The target is PTS sugar transporter subunit IIA from Aerococcus.

Target sequence: MNPSFEGLVSYYPIESVKDRFTVYEKFEKVCQKHQIIDKDYRLSNEFLKREEAGDIEIAPGVVMPHWKDSKILESKIIISPLRPSLAKWNEEIDEVVLVIAVIIKENENETTLKQIISFIQALAKEDFINQLLNGEDFEK

Starting nanobody, numbered sequentially along its chain: QVQLQESGGGLVQAGGSLRLSCAASGSFIGISIMGWYRQAPGKQREFVAISALEITKYAGSVKGRFTISRDNAKNTVYLQMNSLEPEDTAVYYCNVEPGPDRYWGQGTQVTVSA

This is the structural model for those sequences.
Amino acid sequence: MNPSFEGLVSYYPIESVKDRFTVYEKFEKVCQKHQIIDKDYRLSNEFLKREEAGDIEIAPGVVMPHWKDSKILESKIIISPLRPSLAKWNEEIDEVVLVIAVIIKENENETTLKQIISFIQALAKEDFINQLLNGEDFEK
Amino acid sequence: QVQLQESGGGLVQAGGSLRLSCAASGSFIGISIMGWYRQAPGKQREFVAISALEITKYAGSVKGRFTISRDNAKNTVYLQMNSLEPEDTAVYYCNVEPGPDRYWGQGTQVTVSA
Repeated sequence: MNPSFEGLVSYYPIESVKDRFTVYEKFEKVCQKHQIIDKDYRLSNEFLKREEAGDIEIAPGVVMPHWKDSKILESKIIISPLRPSLAKWNEEIDEVVLVIAVIIKENENETTLKQIISFIQALAKEDFINQLLNGEDFEK
Repeated sequence: QVQLQESGGGLVQAGGSLRLSCAASGSFIGISIMGWYRQAPGKQREFVAISALEITKYAGSVKGRFTISRDNAKNTVYLQMNSLEPEDTAVYYCNVEPGPDRYWGQGTQVTVSA
């Protein structure tokens, strides 16, 4: 068995997308497939709402769409290098090479919350971001 | 490079409320870890509350009385402090972690009189 979407963090490189809407739809579909969200839940729309509420760029070319909701069944961090990069993400953000999606279950347990916070703190290190860009393929 | 502007401190009687604000500006980042710490005279700086993405955590001594919130459009974090007690008297520091270093504000004094 190849458990590519088990645990908190999944590596999910994305190839040849034309825009951020397609990236968000891919996140939605994979989360529906793995029962991270309900199949009727439109996670892609929630990520777009998050962009309207404030900036998601955490480093040059790295964006972190994130959302917490009671309809999220498991917390998940999805690490998605874009191959090739998107030259333009939205009106505010130009080239994006790495998308890190963070979805958070309502009333998540303390251990998982600590893991998410530790992950966010690790993003401060350039070495860690480079590792994520060149990380292992969790699908294989 | 991050700049922090804290405001909202002051003198208040026990049982009262204050709301602290911290606006972050600089070359970075709407989703940094932002939080509040405090330092009473003669004591070590201690954790009060943190906002990391959609996650909030509180020190046990303030849970239920203090609420951290965040306006991502303004890169501003707030601390609503209710039911204040004299032992809440301290300099309150805003903290932002957008990179390997932690950035601190200059602090705002909160004094709670009996």

Every structure and outcome here is a model's prediction, not an experimental measurement.

The first mutant carries L53E and I55V in the binder's CDR2 loop. L53 rests on target M64, H66, V102 and I120, and I55 on target I104, L113, I116 and I117. Which word fits its predicted binding relative to the start: stronger or weaker?

Prediction: Weaker. No reliable bound pose emerges. A charge among largely nonpolar neighbours is probably costly, and the shorter valine may add to the loss.

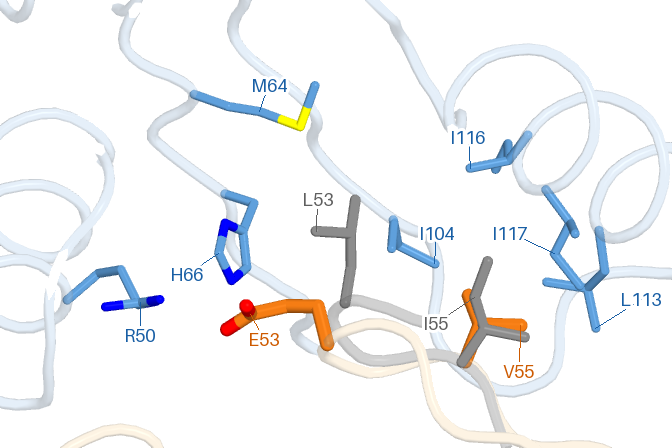
L53E and I55V are overlaid on the earlier pose near target M64, H66 and I117, with old side chains gray, new ones orange and target residues blue. Each close-up shows one of several predicted models, with close polar atoms joined by dashes; the text goes by what most predictions agree on, which may be fewer bonds.

Now take I29D, I33V and I55V. In CDR1, I29 grazes target E57 and I33 lies against target I120 and Q121, while I55 sits in the target's hydrophobic patch around L113. Would this mutant be expected to bind less well than the start?

Prediction: Yes, less well. Its placement is uncertain. Aspartate may be repelled by target E57, and valine may underfill the patch.

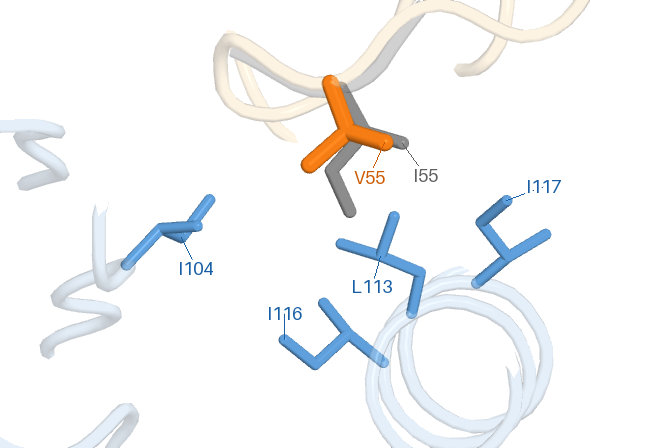
I55V is overlaid on the earlier pose beside target I104, L113, I116 and I117.

T56S changes a CDR2 residue with no lasting target contact, and P100F a CDR3 residue that just brushes target A124. Is the pair favourable or unfavourable for modelled binding?

Prediction: Unfavourable. Unlike the start, the mutant cannot be placed with confidence. The sparse original contacts do not explain why.

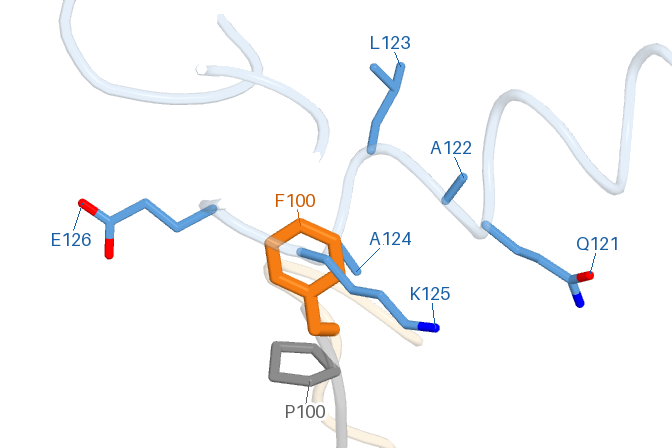
P100F is overlaid on the earlier pose near target A124, K125 and E126.

Consider I29L, G30H and I55R. Binder I29 and G30 lightly touch target E57, G30 also skims target R50 and D55, and I55 occupies the hydrophobic patch. Is it fair to expect this mutant to outperform the start?

Prediction: No, it underperforms. No dependable pose is found. Arginine's long, charged side chain seems poorly suited to the patch, though the CDR1 mutations may share the blame.

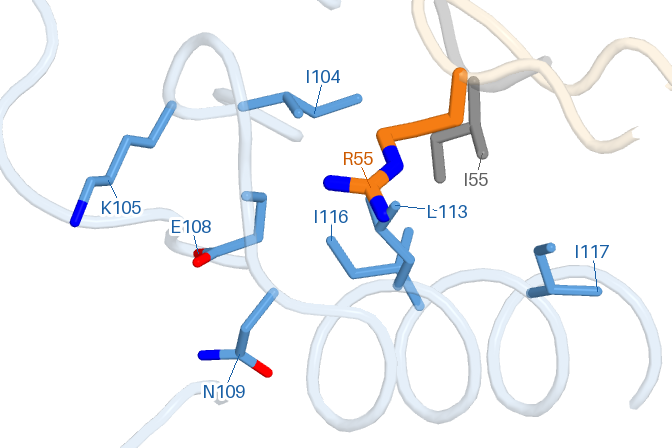
I55R is overlaid on the earlier pose among target I104, L113, I116 and I117.

G30H now comes with L53S. G30 lies at the fringe of the interface, whereas L53 presses against target M64, H66, V102 and I120. Does the pair reduce predicted binding?

Prediction: Yes, it reduces it relative to the start. The binding geometry is unresolved. Small, polar serine probably gives up much of leucine's packing, but its effect cannot be separated from the histidine's.

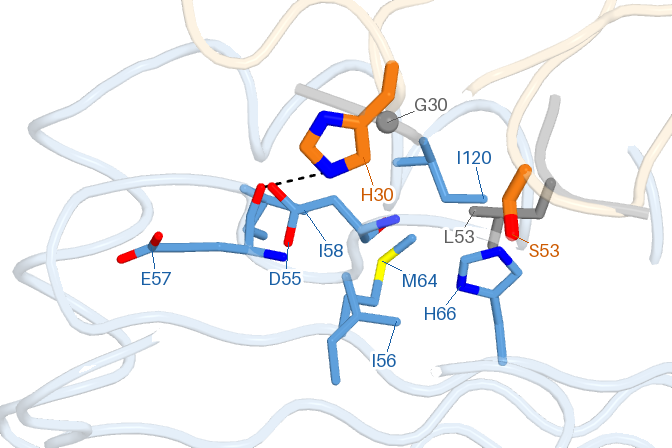
L53S and G30H appear with target D55, E57, M64, H66 and I120.

Next come I31F, I33P and L53F. Binder I31 meets target I58, M64 and H66, I33 meets target I120 and Q121, and L53 shares partners with both. How does the mutant's predicted affinity compare with that of the start?

Prediction: It falls short. No convincing complex forms. Two aromatic rings might crowd the surface around target M64 and H66, and the proline's own effect is unknown.

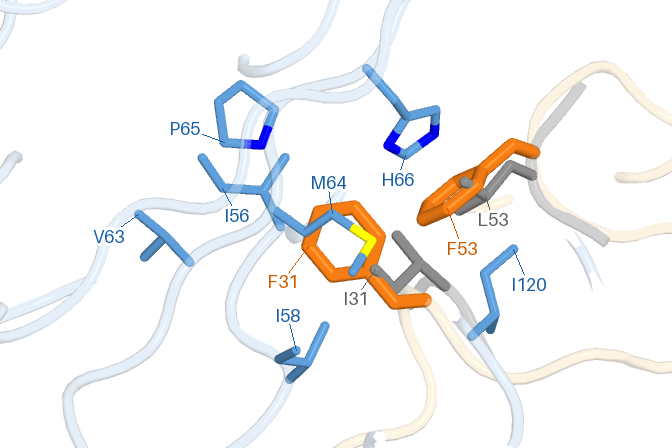
I31F and L53F are overlaid on the earlier pose near target I58, M64, H66 and I120.

Try I29S with E54G. I29 only grazes target E57, but binder E54 lies along target H66, K68 and I104 and makes a backbone hydrogen bond to K68. Is modelled binding stronger or weaker than at the start?

Prediction: Weaker. The pose is in doubt. Glycine removes the side chain and may loosen the loop between the binder's well-packed L53 and I55.

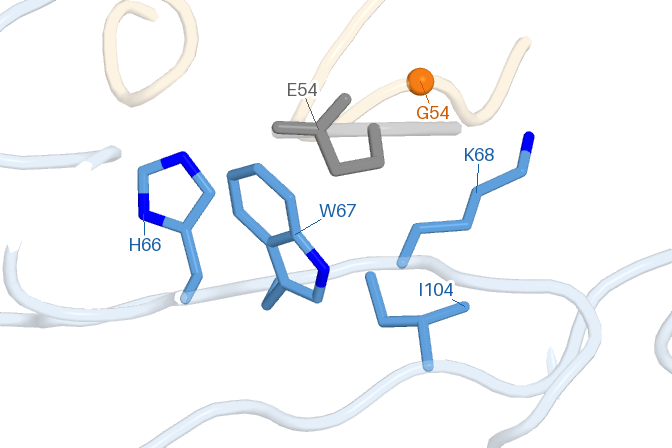
E54G is shown beside target H66, W67, K68 and I104.

Another mutant combines F28I, L53F and E54M. In CDR1, F28 covers target I58 and A59, while L53 and E54 both lean on target H66. Would it be expected to bind less well than the start?

Prediction: Yes, less well. It has no trustworthy pose. Phenylalanine may be too bulky at position 53, although losing the ring at 28 or the charge at 54 could also matter.

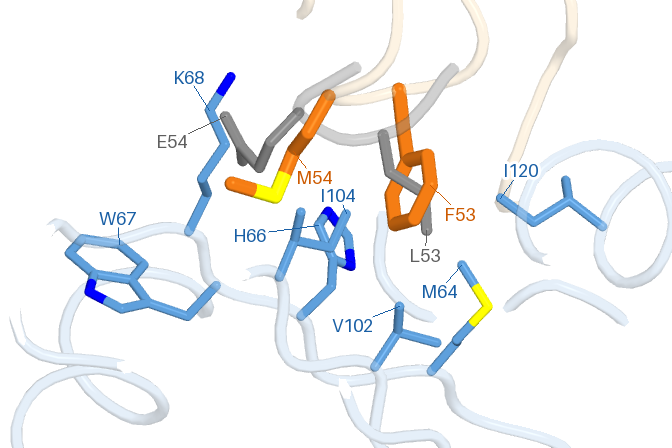
L53F and E54M appear with target M64, H66, K68 and I120.

F28L and G30N both alter CDR1, replacing the ring on target I58 and A59 and the glycine near target R50, D55 and E57. Are they favourable or unfavourable for predicted binding?

Prediction: Unfavourable, so the start remains the best design so far. The mutant's position is poorly defined. Leucine offers less packing surface, and the loop may need glycine's backbone freedom.

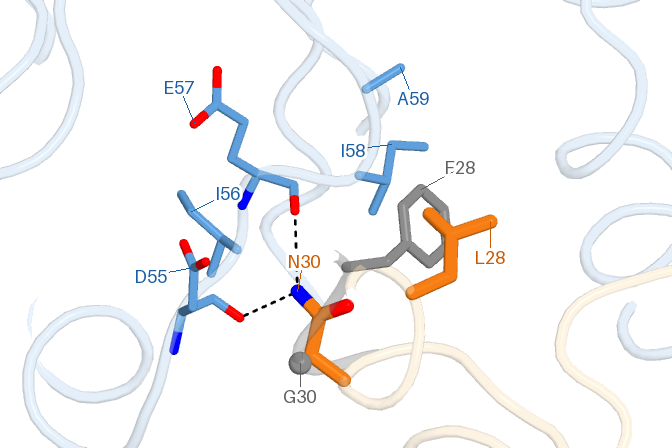
F28L and G30N are shown along target D55 to A59.

Now consider I29L, I31H and I55L. I29 brushes target E57, I31 contacts target I58, M64 and H66, and I55 fills the hydrophobic patch. Is it true that this mutant outperforms the start in computed binding?

Prediction: No, it is on par, and it is not kept. L29 still brushes target E57, H31 retains only target I58, and L55 holds the patch except for target I117. Binder E54 gains a hydrogen bond to target H66, while framework A73 loses one to target A53. Leucine's similarity to isoleucine probably makes it tolerable at 55.

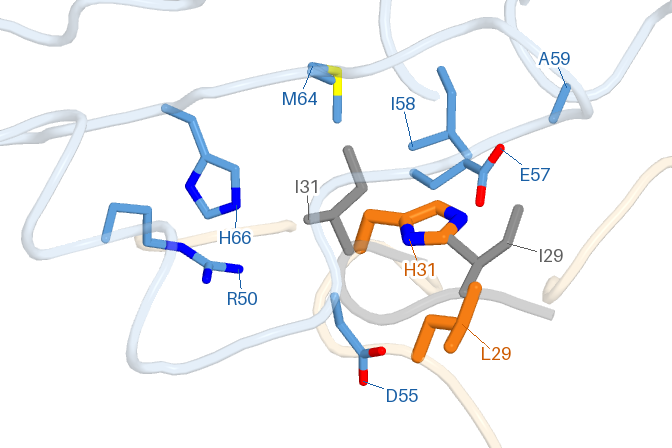
I31H and I29L appear near target E57, I58, M64 and H66.

I29S and A52V change two marginal contacts, I29 with target E57 and CDR2's A52 with target I117 and I120. Do they reduce predicted binding?

Prediction: No, binding holds, and the start stays in place. S29 has no steady partner, while V52 settles against both target isoleucines. That gain may be offset elsewhere: binder K57 nears the like-charged target K114, L53 leaves target V102, and A73 loses its hydrogen bond.

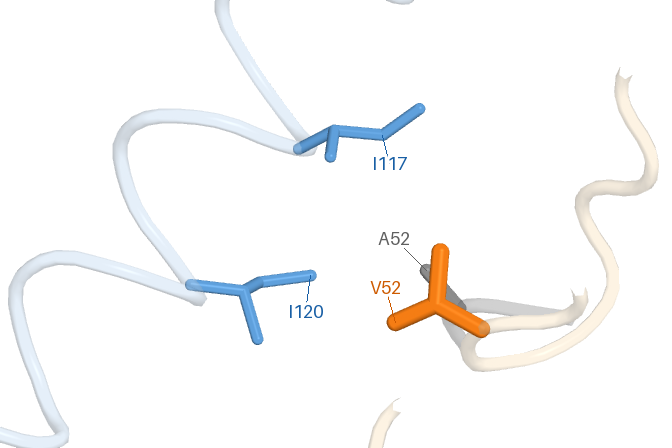
A52V is shown with target I117 and I120.

Take K57D, E97Q and P100F together. In CDR2, K57 forms a salt bridge with target E110 and touches target I117. In CDR3, E97 hydrogen-bonds to target Q121 and P100 skims target A124. How does predicted affinity compare with that of the start?

Prediction: The mutant outperforms it and becomes the best design so far. The pose shifts, and F100 lies against target A59, K125, E126 and I129. Q97 touches target A124, and D57 forms a salt bridge with target K114, though it sits near the like-charged E110. Binder I29 gains packing on target E57, A59 and P60, while I31 leaves target M64, and E54 and A73 lose their backbone hydrogen bonds. The ring's broad contact plausibly helps, but P100F fared worse alongside T56S, so any benefit seems to depend on the accompanying mutations.

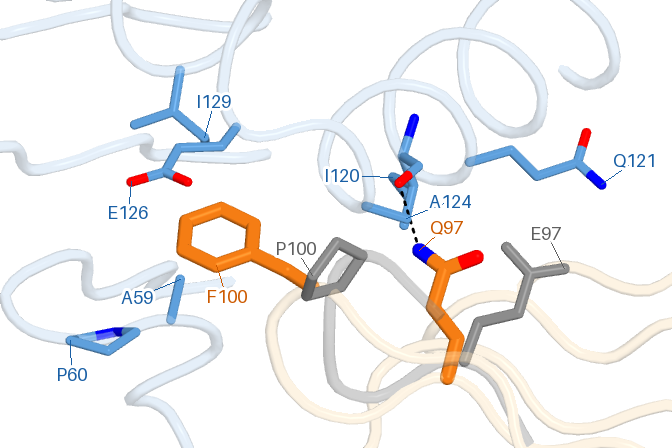
P100F and E97Q appear near target A59, A124, E126 and I129, with the old binder overlaid on the new pose.

On that design, make L53I and R102N. L53 contacts target M64, H66, V102 and I120, while the binder's R102, in CDR3, has no persistent partner. Is predicted binding stronger or weaker?

Prediction: Stronger, and both mutations are carried forward. I53 touches just target H66 and I120, and N102 still has no steady contact, so the contacts do not explain the gain. Isoleucine does preserve the site's size and hydrophobic character.

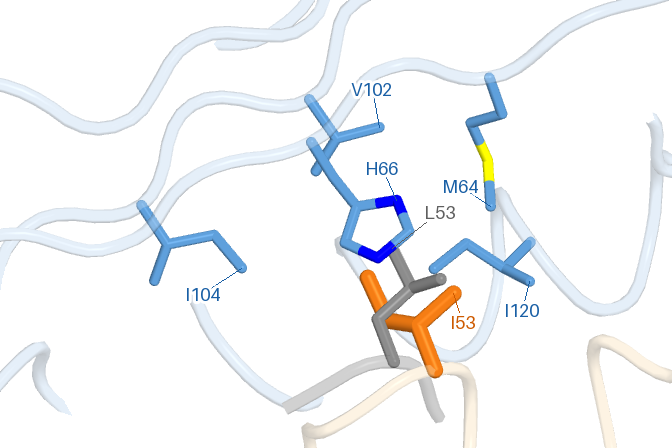
L53I is shown among target M64, H66, V102, I104 and I120.

The next pair is I33V and D57Y. I33 rests on target I120 and Q121, and D57 against target K114. Would this mutant be expected to bind less well than the best design so far?

Prediction: No, about as well, and it is set aside. V33 keeps only target I120. Y57 spreads over target E110, K114 and I117 and hydrogen-bonds to K114, and binder E54 regains its bond to target K68. However, binder A52 loses target I117 and I120, so gains and losses may cancel.

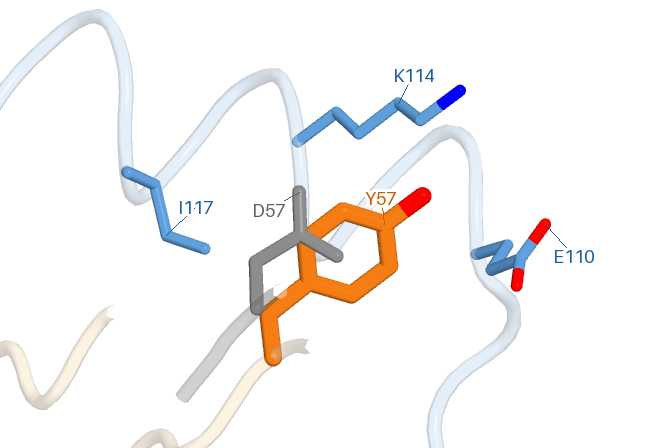
D57Y appears beside target E110, K114 and I117.

Now try I33Y with G99I. I33 sits on target I120 and Q121, and G99 in CDR3 makes a backbone-to-backbone hydrogen bond with target I58. Is the pair favourable or unfavourable for modelled binding?

Prediction: Strongly unfavourable against the best design so far. Y33 hydrogen-bonds to target Q121 but leaves I120. I99 contacts target I58, A59, L123 and I129, yet the backbone bond is gone, as is a salt bridge from framework K63 to target E110. Added bulk may disturb the close fit by more than the new packing repays.

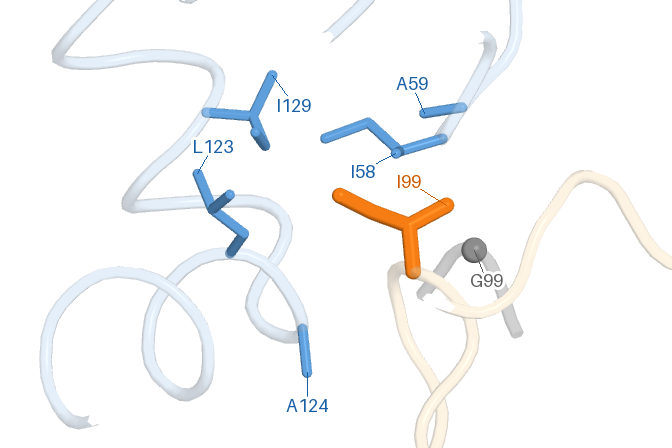
G99I is shown with target I58, A59, L123 and I129.

I33L and I53S alter two residues that share target I120, with I33 also touching target Q121 and I53 target H66. Is it fair to expect this mutant to outperform the best design so far?

Prediction: No, it underperforms by a wide margin. L33 keeps both partners, while S53 retains target H66 but loses I120. Lost hydrophobic packing at 53 is the likelier cause, consistent with the earlier L53S mutant, though neither tests serine alone.

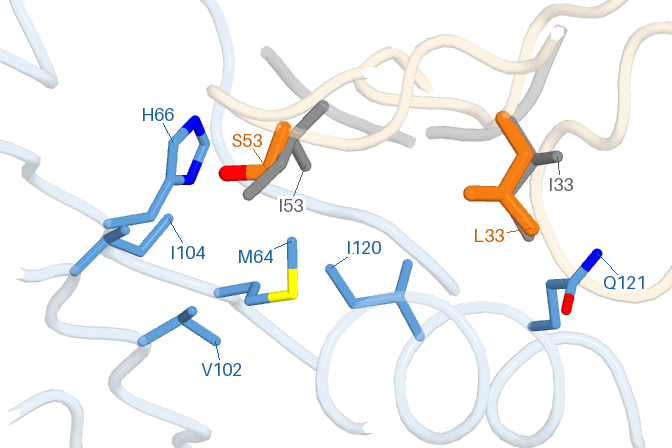
I53S and I33L appear near target H66, I120 and Q121.

Consider I33P with F100Y. I33 contacts target I120 and Q121, and F100 lies against target A59, A124, K125, E126 and I129. Do these mutations reduce predicted binding?

Prediction: No, they increase it, giving a new best design so far. P33 keeps target I120, and Y100 keeps target A59, E126 and I129. Binder F28 takes over from I29 on target E57, I58 and A59. Proline may reshape CDR1 helpfully here, though it was also in a weaker mutant with I31F and L53F, and tyrosine may contribute.

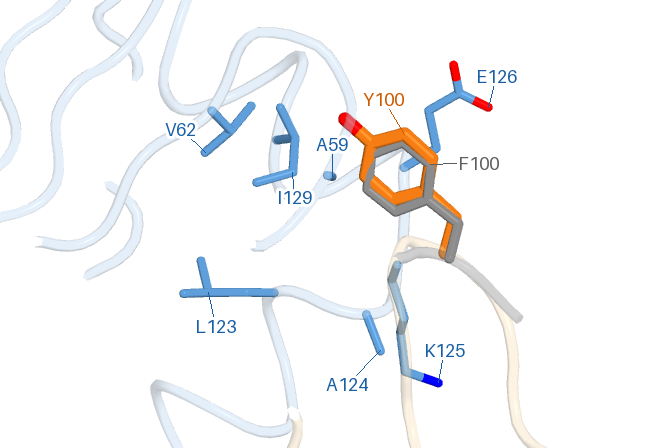
F100Y is shown among target A59, A124, K125, E126 and I129.

From there, make I55V and Y100F. I55 touches target I104, L113, I116 and I117, and Y100 target A59, E126 and I129. How does predicted affinity compare with that of the best design so far?

Prediction: It falls short, and neither mutation is kept. F100 has the same partners as the tyrosine, but V55 no longer reaches target I104 or I116. That suggests an underfilled patch, although the missing hydroxyl could matter too.

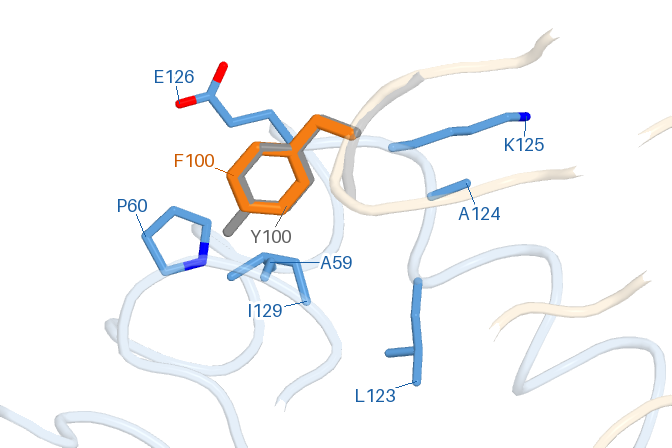
Y100F appears with target A59, E126 and I129.

The best design overall carries I33P, L53I, K57D, E97Q, P100Y and R102N. It is predicted to bind far better than the start, with a confidently modelled interface.

Final sequence: QVQLQESGGGLVQAGGSLRLSCAASGSFIGISPMGWYRQAPGKQREFVAISAIEITDYAGSVKGRFTISRDNAKNTVYLQMNSLEPEDTAVYYCNVQPGYDNYWGQGTQVTVSA

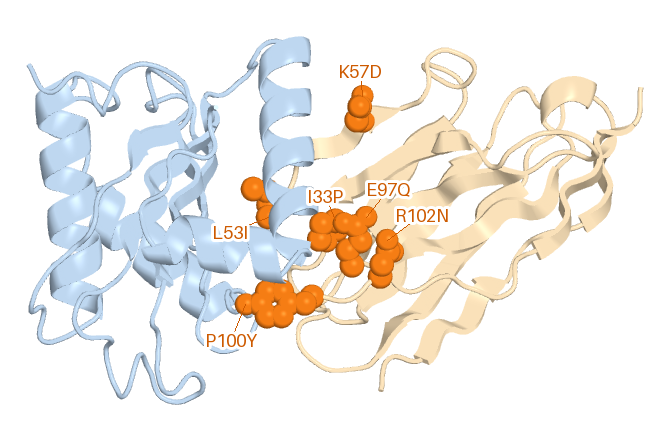
The final complex shows the target in pale blue, the binder in pale orange and the side chains changed from the start as orange spheres.

What, then, does this target want from a binder? The predictions favour medium-sized aliphatic side chains in CDR2: isoleucine at 53 against target H66, V102, I104 and I120, and isoleucine, or perhaps leucine, at 55 in the patch around target L113. In CDR1 they favour F28 and I31 around target I58, with a compact residue such as proline at 33 on target I120. In CDR3 they favour glycine at 99, bonded to the backbone of target I58, and, in this setting, tyrosine at 100 against target A59, E126 and I129. Binder position 57 accepts aspartate or tyrosine beside target K114, while framework K63 pairs with target E110.

Because the mutations came in groups, the warnings are inferences. The predictions argue against charged, small polar or aromatic residues at binder position 53, valine or arginine at 55, added bulk at 30, 33 or 99, and giving up F28 or E54.